Fitting a nanobody to a helical site on S-adenosylmethionine decarboxylase

The chemical problem at this site is to cover a helical surface where aromatic and small nonpolar residues lie among carboxylates, a histidine and a lysine, burying the greasy parts without stranding the charges. The target is the S-adenosylmethionine decarboxylase proenzyme from the Microgenomates group. All structures and binding effects here are computed, not measured.

Target sequence: MNNSNIELFGLHLMFDGYNCDPGKLDDREYVFNVIDGLREHIGMTELTKPVVVKALGNDHHDPGGLSGFVIIKESHISVHTFVKRKFVTADVYSCKQFDTNSVTNYLKKAFATEDADIFIQKRGLRYPKENLI

Starting nanobody: QVQLQESGGGSVQAGGSLTLSCAASGYTVFILEVGWFRQAPGKENEGVAAIKPFSGETTYADSVKGRFTISRDNAKDTVYLRMNSLKPEDTAIYYCASRTVRSKGPGAFDYWGQGTQVTVSS

Modelled complex:
């Protein structure tokens, strides 16, 4: 129940943004810079350059947008935009600590929204403490 | 894509204080670092202080440590330079500048304001 003294293997922030600026959601270079900038702000080392691709809509749950990610030494950052719905999902997963409030504020600013659902999950709760870096 | 506007300059007697402001606009989410630089007549630009707005990490030139404080207000996209115990040698045009995700690396401040004059009389 109370596990405040357990060291963390990883921290996962999930961001669902609503009422975002559709021009920013549809701008491939902008989304690339959002991902790359966030990576640098939280001090994470990229293993690949960020990749951002256009995803065409399928008329039901995925009306199309951009999908981007970067693989970092500590895990990943990903972003998926849904332009017609003014909606974005983002994931920041790292085995290094990062400031979740600052990341949340960055994403709200990047996509011009104050309307977001934020979920934060500790990962690897049963990973042996002696194997943590 | 980033614009910077300085304000708060003026004249003050030695020992006095001033606070400079640097307001950013445009794609401010891409700003990685904001620095204050100054240029006295006949001298080269020198770095005074810098801050990383995301983390709040600061650096200072030795000549201003203990007298100047750089800070940020991220809600206003504004960086401040509080200058205390001013000396005549602090007289200069003060510029704010930013390094962004598009800059060519650490220390590459590509976006500059127009500058604000600070004059410290003895």
């Amino acid at each position: 129940m109370n596990n405040s003294n357990i060291e963390l293997f990883g921290l996962h922030l999930m961001f669902d943004g609503y009422n975002c600026d559709p021009g920013k959601l549809d701008d491939r270079e902008y989304v690339f810079n959002v991902i790359d900038g966030l990576r640098e702000h939280i001090g994470m080392t990229e293993l690949t350059k960020p990749v951002v691709v256009k995803a065409l809509g399928n008329d039901h749950h995925d009306p199309g947008g951009l999908s981007g990610f970067v693989i970092i030494k500590e895990s990943h950052i990903s972003v998926h935009t849904f332009v017609k719905r003014k909606f974005v999902t983002a994931d920041v997963y790292s085995c290094k600590q990062f400031d979740t409030n600052s990341v949340t504020n960055y994403l709200k600013k990047a996509f011009a929204t104050e309307d977001a659902d934020i979920f934060i999950q500790k990962r690897g709760l049963r990973y042996p403490k002696e194997n943590l870096i | 894509q980033v614009q910077l506007q300085e304000s708060g300059g003026g004249s003050v007697q030695a020992g006095g204080s001033l606070t400079l402001s640097c307001a950013a606009s445009g794609y401010t989410v891409f700003i990685l670092e904001v620095g204050w630089f100054r240029q006295a007549p006949g001298k080269e630009n020198e770095g005074v202080a810098a801050i990383k707005p995301f983390s709040g990490e600061t650096t200072y030139a030795d000549s201003v440590k203990g007298r100047f404080t750089i800070s940020r207000d991220n809600a206003k996209d504004t960086v401040y330079l509080r200058m205390n115990s001013l000396k005549p040698e602090d007289t200069a045009i003060y510029y704010c500048a930013s390094r962004t995700v598009r800059s060519k690396g650490p220390g590459a401040f590509d976006y500059w304001g127009q500058g604000t004059q600070v004059t410290v009389s003895s």

Numbering runs sequentially along each chain, not by an antibody scheme. In the binder's CDR1, V29 rests on target Y106, K109 and A110, F30 on target Y30, N33 and V34, and L32 on target E40 and H41. F54 in CDR2 covers target H41, I42, S102 and V103, and V101 in CDR3 meets target N33. Binder T28 hydrogen-bonds to target K109, while binder D77, R99 and R102 form salt bridges with target K109, E40 and E29, respectively. This design is the first running best.

1. Variant E33→A + F54→M + V101→P has far lower predicted affinity than the running best. Methionine keeps target H41 and S102 but loses I42 and V103, and proline trades target N33 for G37. Binder position 33 has no stable contact either way, so any effect there is probably indirect. The starting design stays.

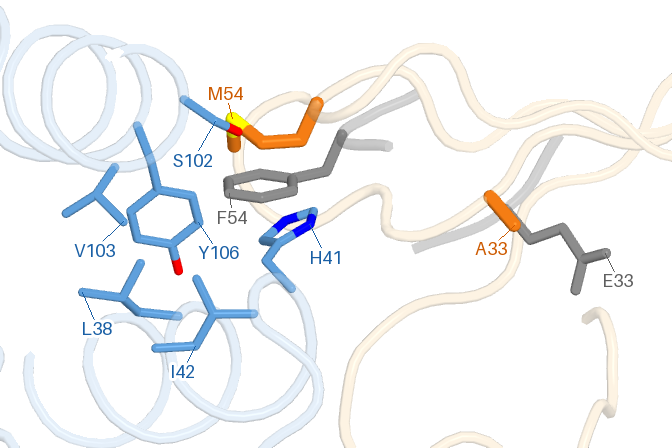
F54→M and E33→A with target H41, I42, S102 and V103, showing old side chains in gray, new ones in orange and target residues in blue. Here and below, any dashes link polar atoms that lie close in one sampled model; some don't hold up in repeat predictions, and the text doesn't count them.

2. Next to the running best, the F54→L + S55→I + T100→P variant is predicted to bind better. L54 sits against target H41, S102 and Y106 and gains a backbone hydrogen bond with S102. I55 only grazes target H41, and P100, like the threonine, has no lasting contact. Elsewhere, binder V29 gains a backbone hydrogen bond with target H41, binder V101 moves from target N33 to G37 and H41, and binder R99 loses its salt bridge. The smaller leucine may help the loops settle, and proline may stiffen CDR3. All three mutations are carried forward.

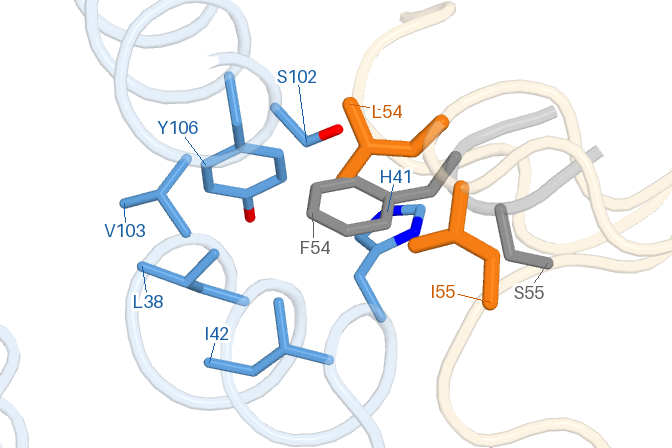
F54→L and S55→I with target H41, S102 and Y106.

3. In terms of modelled binding, T28→K + I55→F + V101→R is a long step backward from the running best. The nanobody docks differently, with F55 on target Y106, K109 and A110, the patch binder V29 had occupied. Binder position 28 now brushes target E29 instead of K109. R101 pairs with target D36 and E46 but lies near the like-charged R39. The new salt bridges apparently do not repay the rearrangement.

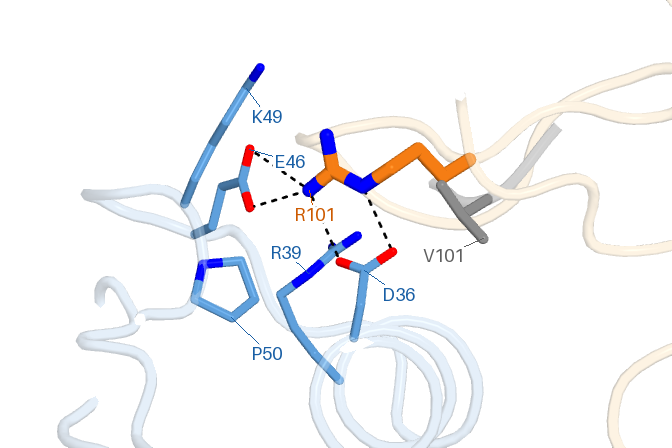
V101→R with target D36, R39 and E46, the earlier binder superposed on the new pose.

4. V29→Y + V101→H + R102→K is predicted to be strongly detrimental relative to the running best. No reliable docking emerges, so only the old contacts can be read. Both valines lay directly against the target, where rings may not fit. Binder R102 had a salt bridge with target D36, which lysine might not reproduce despite its charge.

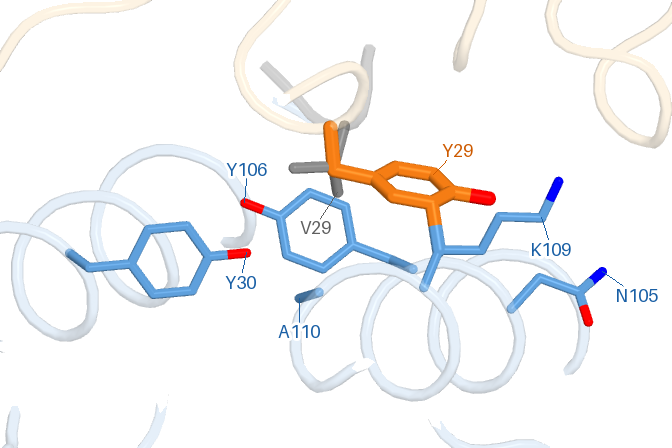
V29→Y with target Y106, K109 and A110.

5. With L32→I + L54→V + R102→T, the binder is expected to hold the target much less firmly, and its placement is uncertain. Both leucines contacted target H41, and side chains that branch closer to the backbone may fit it poorly. Threonine also cannot replace the arginine's ion pair with target D36.

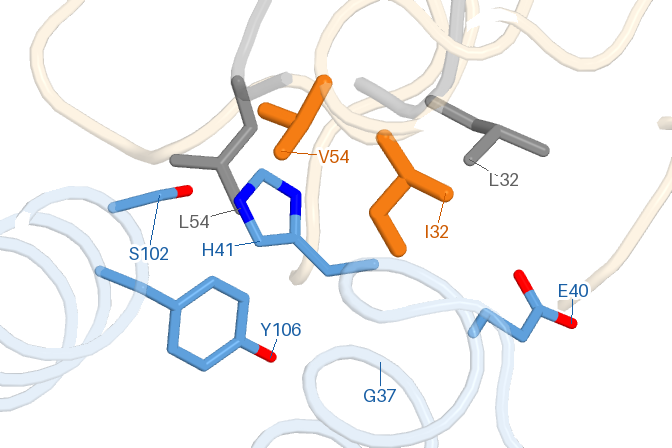
L54→V and L32→I with target E40, H41, S102 and Y106.

6. Introduced into the binder, V29→I + I55→F + V101→A severely compromises computed affinity. There is no dependable model of the complex. Alanine offers less surface to target G37, E40 and H41 than valine did, but the added bulk at binder positions 29 and 55 could matter as much.

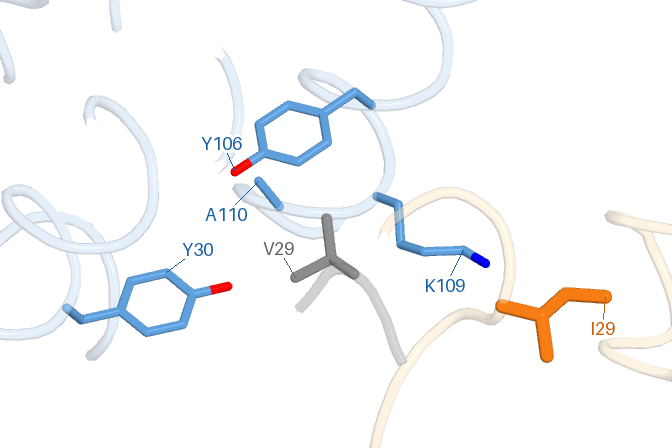
V29→I with target Y106, K109 and A110, overlaid on the earlier pose.

7. Variant V29→Q + L32→F + L54→G has much lower predicted affinity than the running best, with no clear binding mode. Glutamine puts a polar amide where valine lay on target Y106 and A110, phenylalanine may crowd target E40 and H41, and glycine deletes the side chain that covered target H41, S102 and Y106.

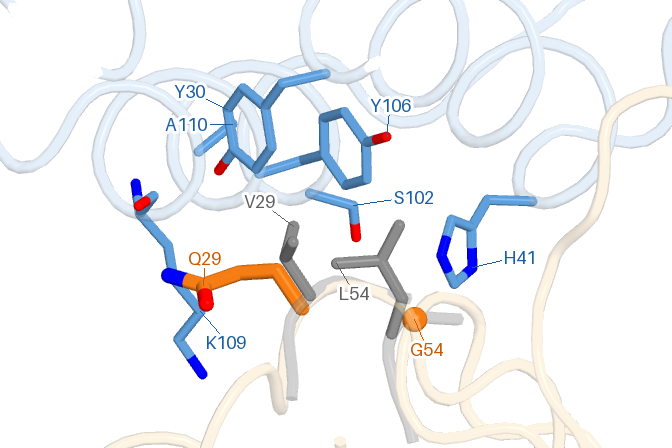
V29→Q and L54→G with target H41, S102, Y106 and A110, overlaid on the earlier pose.

8. Next to the running best, the T28→S + V29→I + V101→A variant is predicted to bind far worse, and it cannot be placed reliably. Binder T28 had only a glancing contact with target K109. The other two mutations recur from trial 6, which casts suspicion on that pair without separating them.

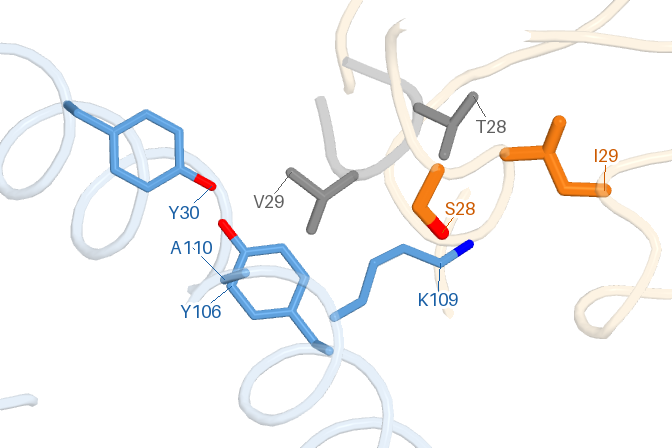
V29→I and T28→S with target Y106, K109 and A110, overlaid on the earlier pose.

9. For modelled binding, V29→S + F30→L + V101→I is a large step back from the running best. The bound geometry is unresolved. Serine offers target Y106 little nonpolar surface, and leucine removes the ring that lay against target Y30, N33 and V34. A weakened CDR1 is plausible, though the isoleucine in CDR3 may contribute.

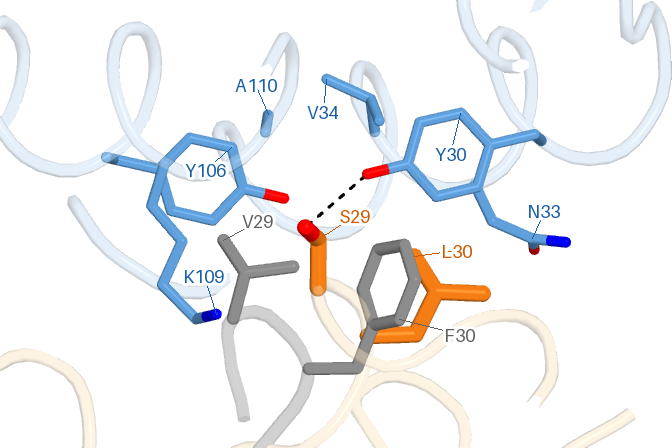
V29→S and F30→L with target Y30, N33, V34 and Y106.

10. V29→L + L32→I + R102→I is expected to be very detrimental relative to the running best. L29 and I32 keep their predecessors' contacts, whereas I102 leaves the target, giving up the salt bridge with D36 and a backbone hydrogen bond with E40. Binder R99 regains target E40, and binder V101 exchanges target H41 for D36. Losing the arginine is the most visible explanation, though it is not tested alone.

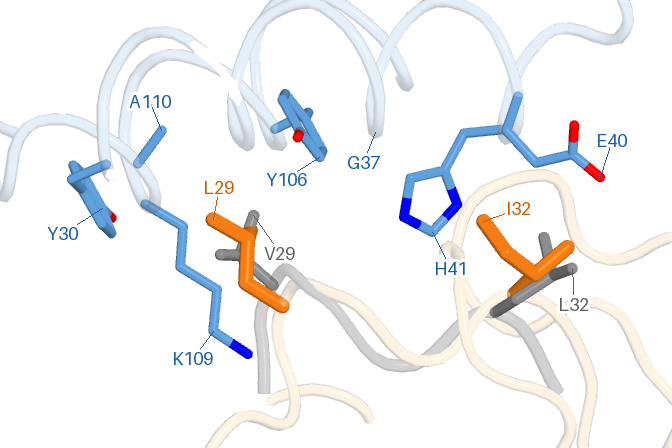
V29→L and L32→I with target E40, H41, Y106 and K109.

11. With T28→D + F30→M + R102→K, the binder is predicted to grip the target far less firmly. Aspartate might in principle pair with target K109, but no trustworthy pose supports that. Methionine and lysine preserve hydrophobicity and charge, so the flat ring and guanidinium they replace may matter for their shapes.

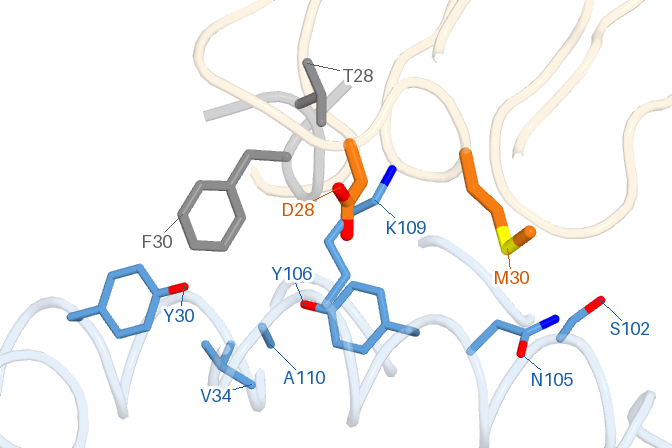
F30→M and T28→D with target Y30, V34 and K109, overlaid on the earlier pose.

12. Introducing I31→R + L54→I + R102→E sharply reduces computed affinity and leaves the docking undefined. Glutamate would face target D36 with a like charge. Arginine adds a long cation where binder I31 only skimmed target H41, and isoleucine reshapes the CDR2 contact with that histidine.

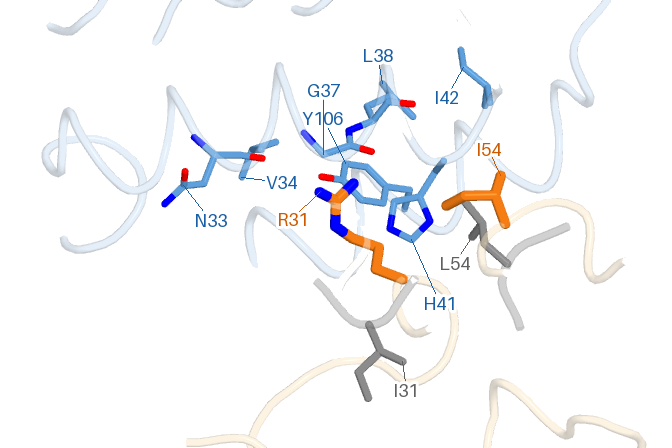
L54→I and I31→R with target G37, H41 and Y106, overlaid on the earlier pose.

13. Variant V29→L + P53→T + V101→L has higher predicted affinity than the running best. L29 retains valine's contacts, and T53 just reaches target H41, where proline had no steady contact. L101 leaves target H41 and extends along N33, D36, G37 and E40, plausibly filling the space over the glycine. Binder R102 keeps its salt bridge with target D36, gains a hydrogen bond to N33 and moves clear of R39, at the cost of its packing against D36 and backbone bond with E40. This points to CDR3, although no mutation is isolated. All three are carried forward.

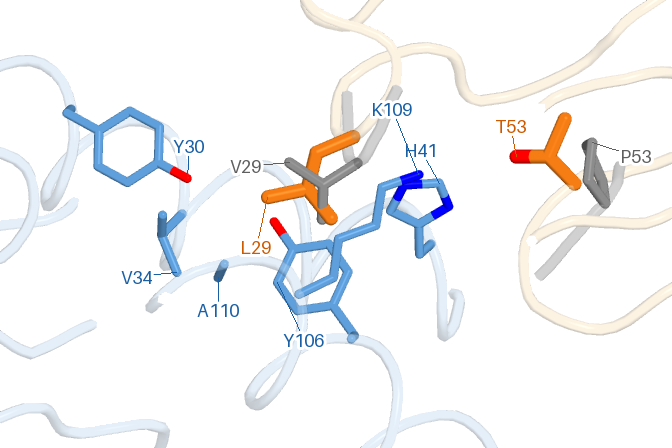
V29→L and P53→T with target H41, Y106, K109 and A110.

14. Next to the new running best, the F30→W + I55→R + R102→G variant is predicted to bind much worse, with no convincing complex. Glycine removes the side chain that engaged target N33 and D36. Tryptophan may be too large against target Y30 and V34, and R55 brings charge near target H41 and S102.

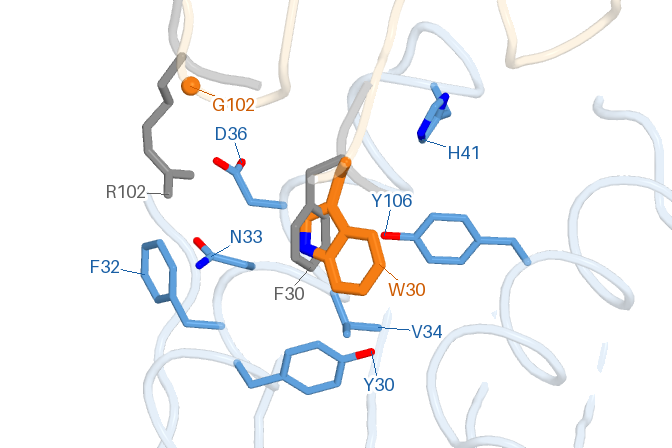
F30→W and R102→G with target Y30, N33, V34 and D36, overlaid on the earlier pose.

15. In modelled binding, L29→A + L54→M + L101→V is a step backward from the running best. A29 keeps the backbone bond with target H41 but no longer reaches A110. M54 adds target L38 but loses the backbone bond with S102, and V101 retreats to target G37 and H41. Extra packing by binder F30 on target Y106, and by binder R102 on target F32 and D36, apparently does not compensate.

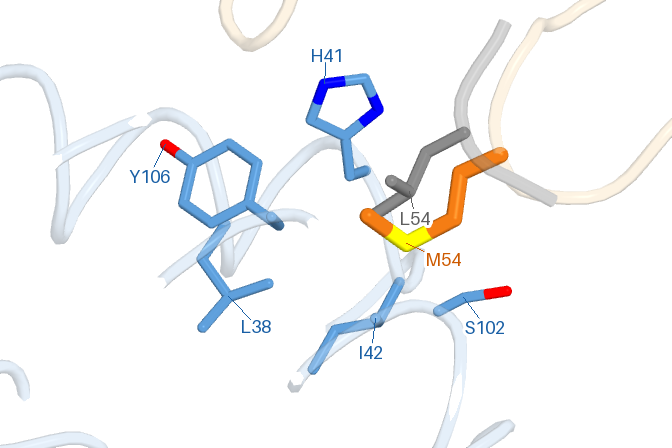
L54→M with target L38, H41, S102 and Y106.

The overall best comes from trial 13 and carries V29→L + P53→T + F54→L + S55→I + T100→P + V101→L. Its interface is modelled with confidence, and it is predicted to bind far better than the start.

Final sequence: QVQLQESGGGSVQAGGSLTLSCAASGYTLFILEVGWFRQAPGKENEGVAAIKTLIGETTYADSVKGRFTISRDNAKDTVYLRMNSLKPEDTAIYYCASRPLRSKGPGAFDYWGQGTQVTVSS

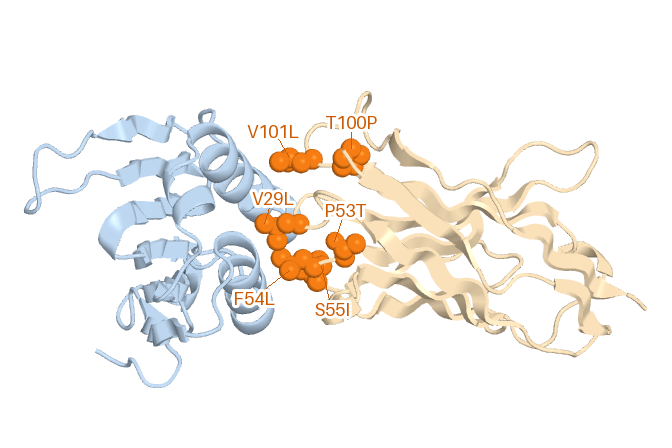
The final complex, with the target pale blue, the binder pale orange and side chains that differ from the start as orange spheres.

The predictions favor a binder with leucines at 29, 32, 54 and 101 and phenylalanine at 30. L29 covers target Y106, K109 and A110, F30 covers target Y30, N33 and V34, L32 and L54 share target H41, and L101 lies across target G37. Backbone hydrogen bonds link binder 29 to target H41 and binder 54 to target S102. The preferred polar partners are binder R102 for target D36 and N33, and binder T28 and framework D77 for target K109.

Because mutations always come in groups, the cautions are inferences. In the binder, the predictions argue against replacing R102, even with lysine, and against exchanging F30 or L32. They also disfavor polar or very small residues at 29, methionine, glycine or β-branched residues at 54, and alanine, proline or basic residues at 101. Even isoleucine appears a poor substitute at the leucine positions, suggesting that this surface selects for side-chain shape as well as hydrophobicity.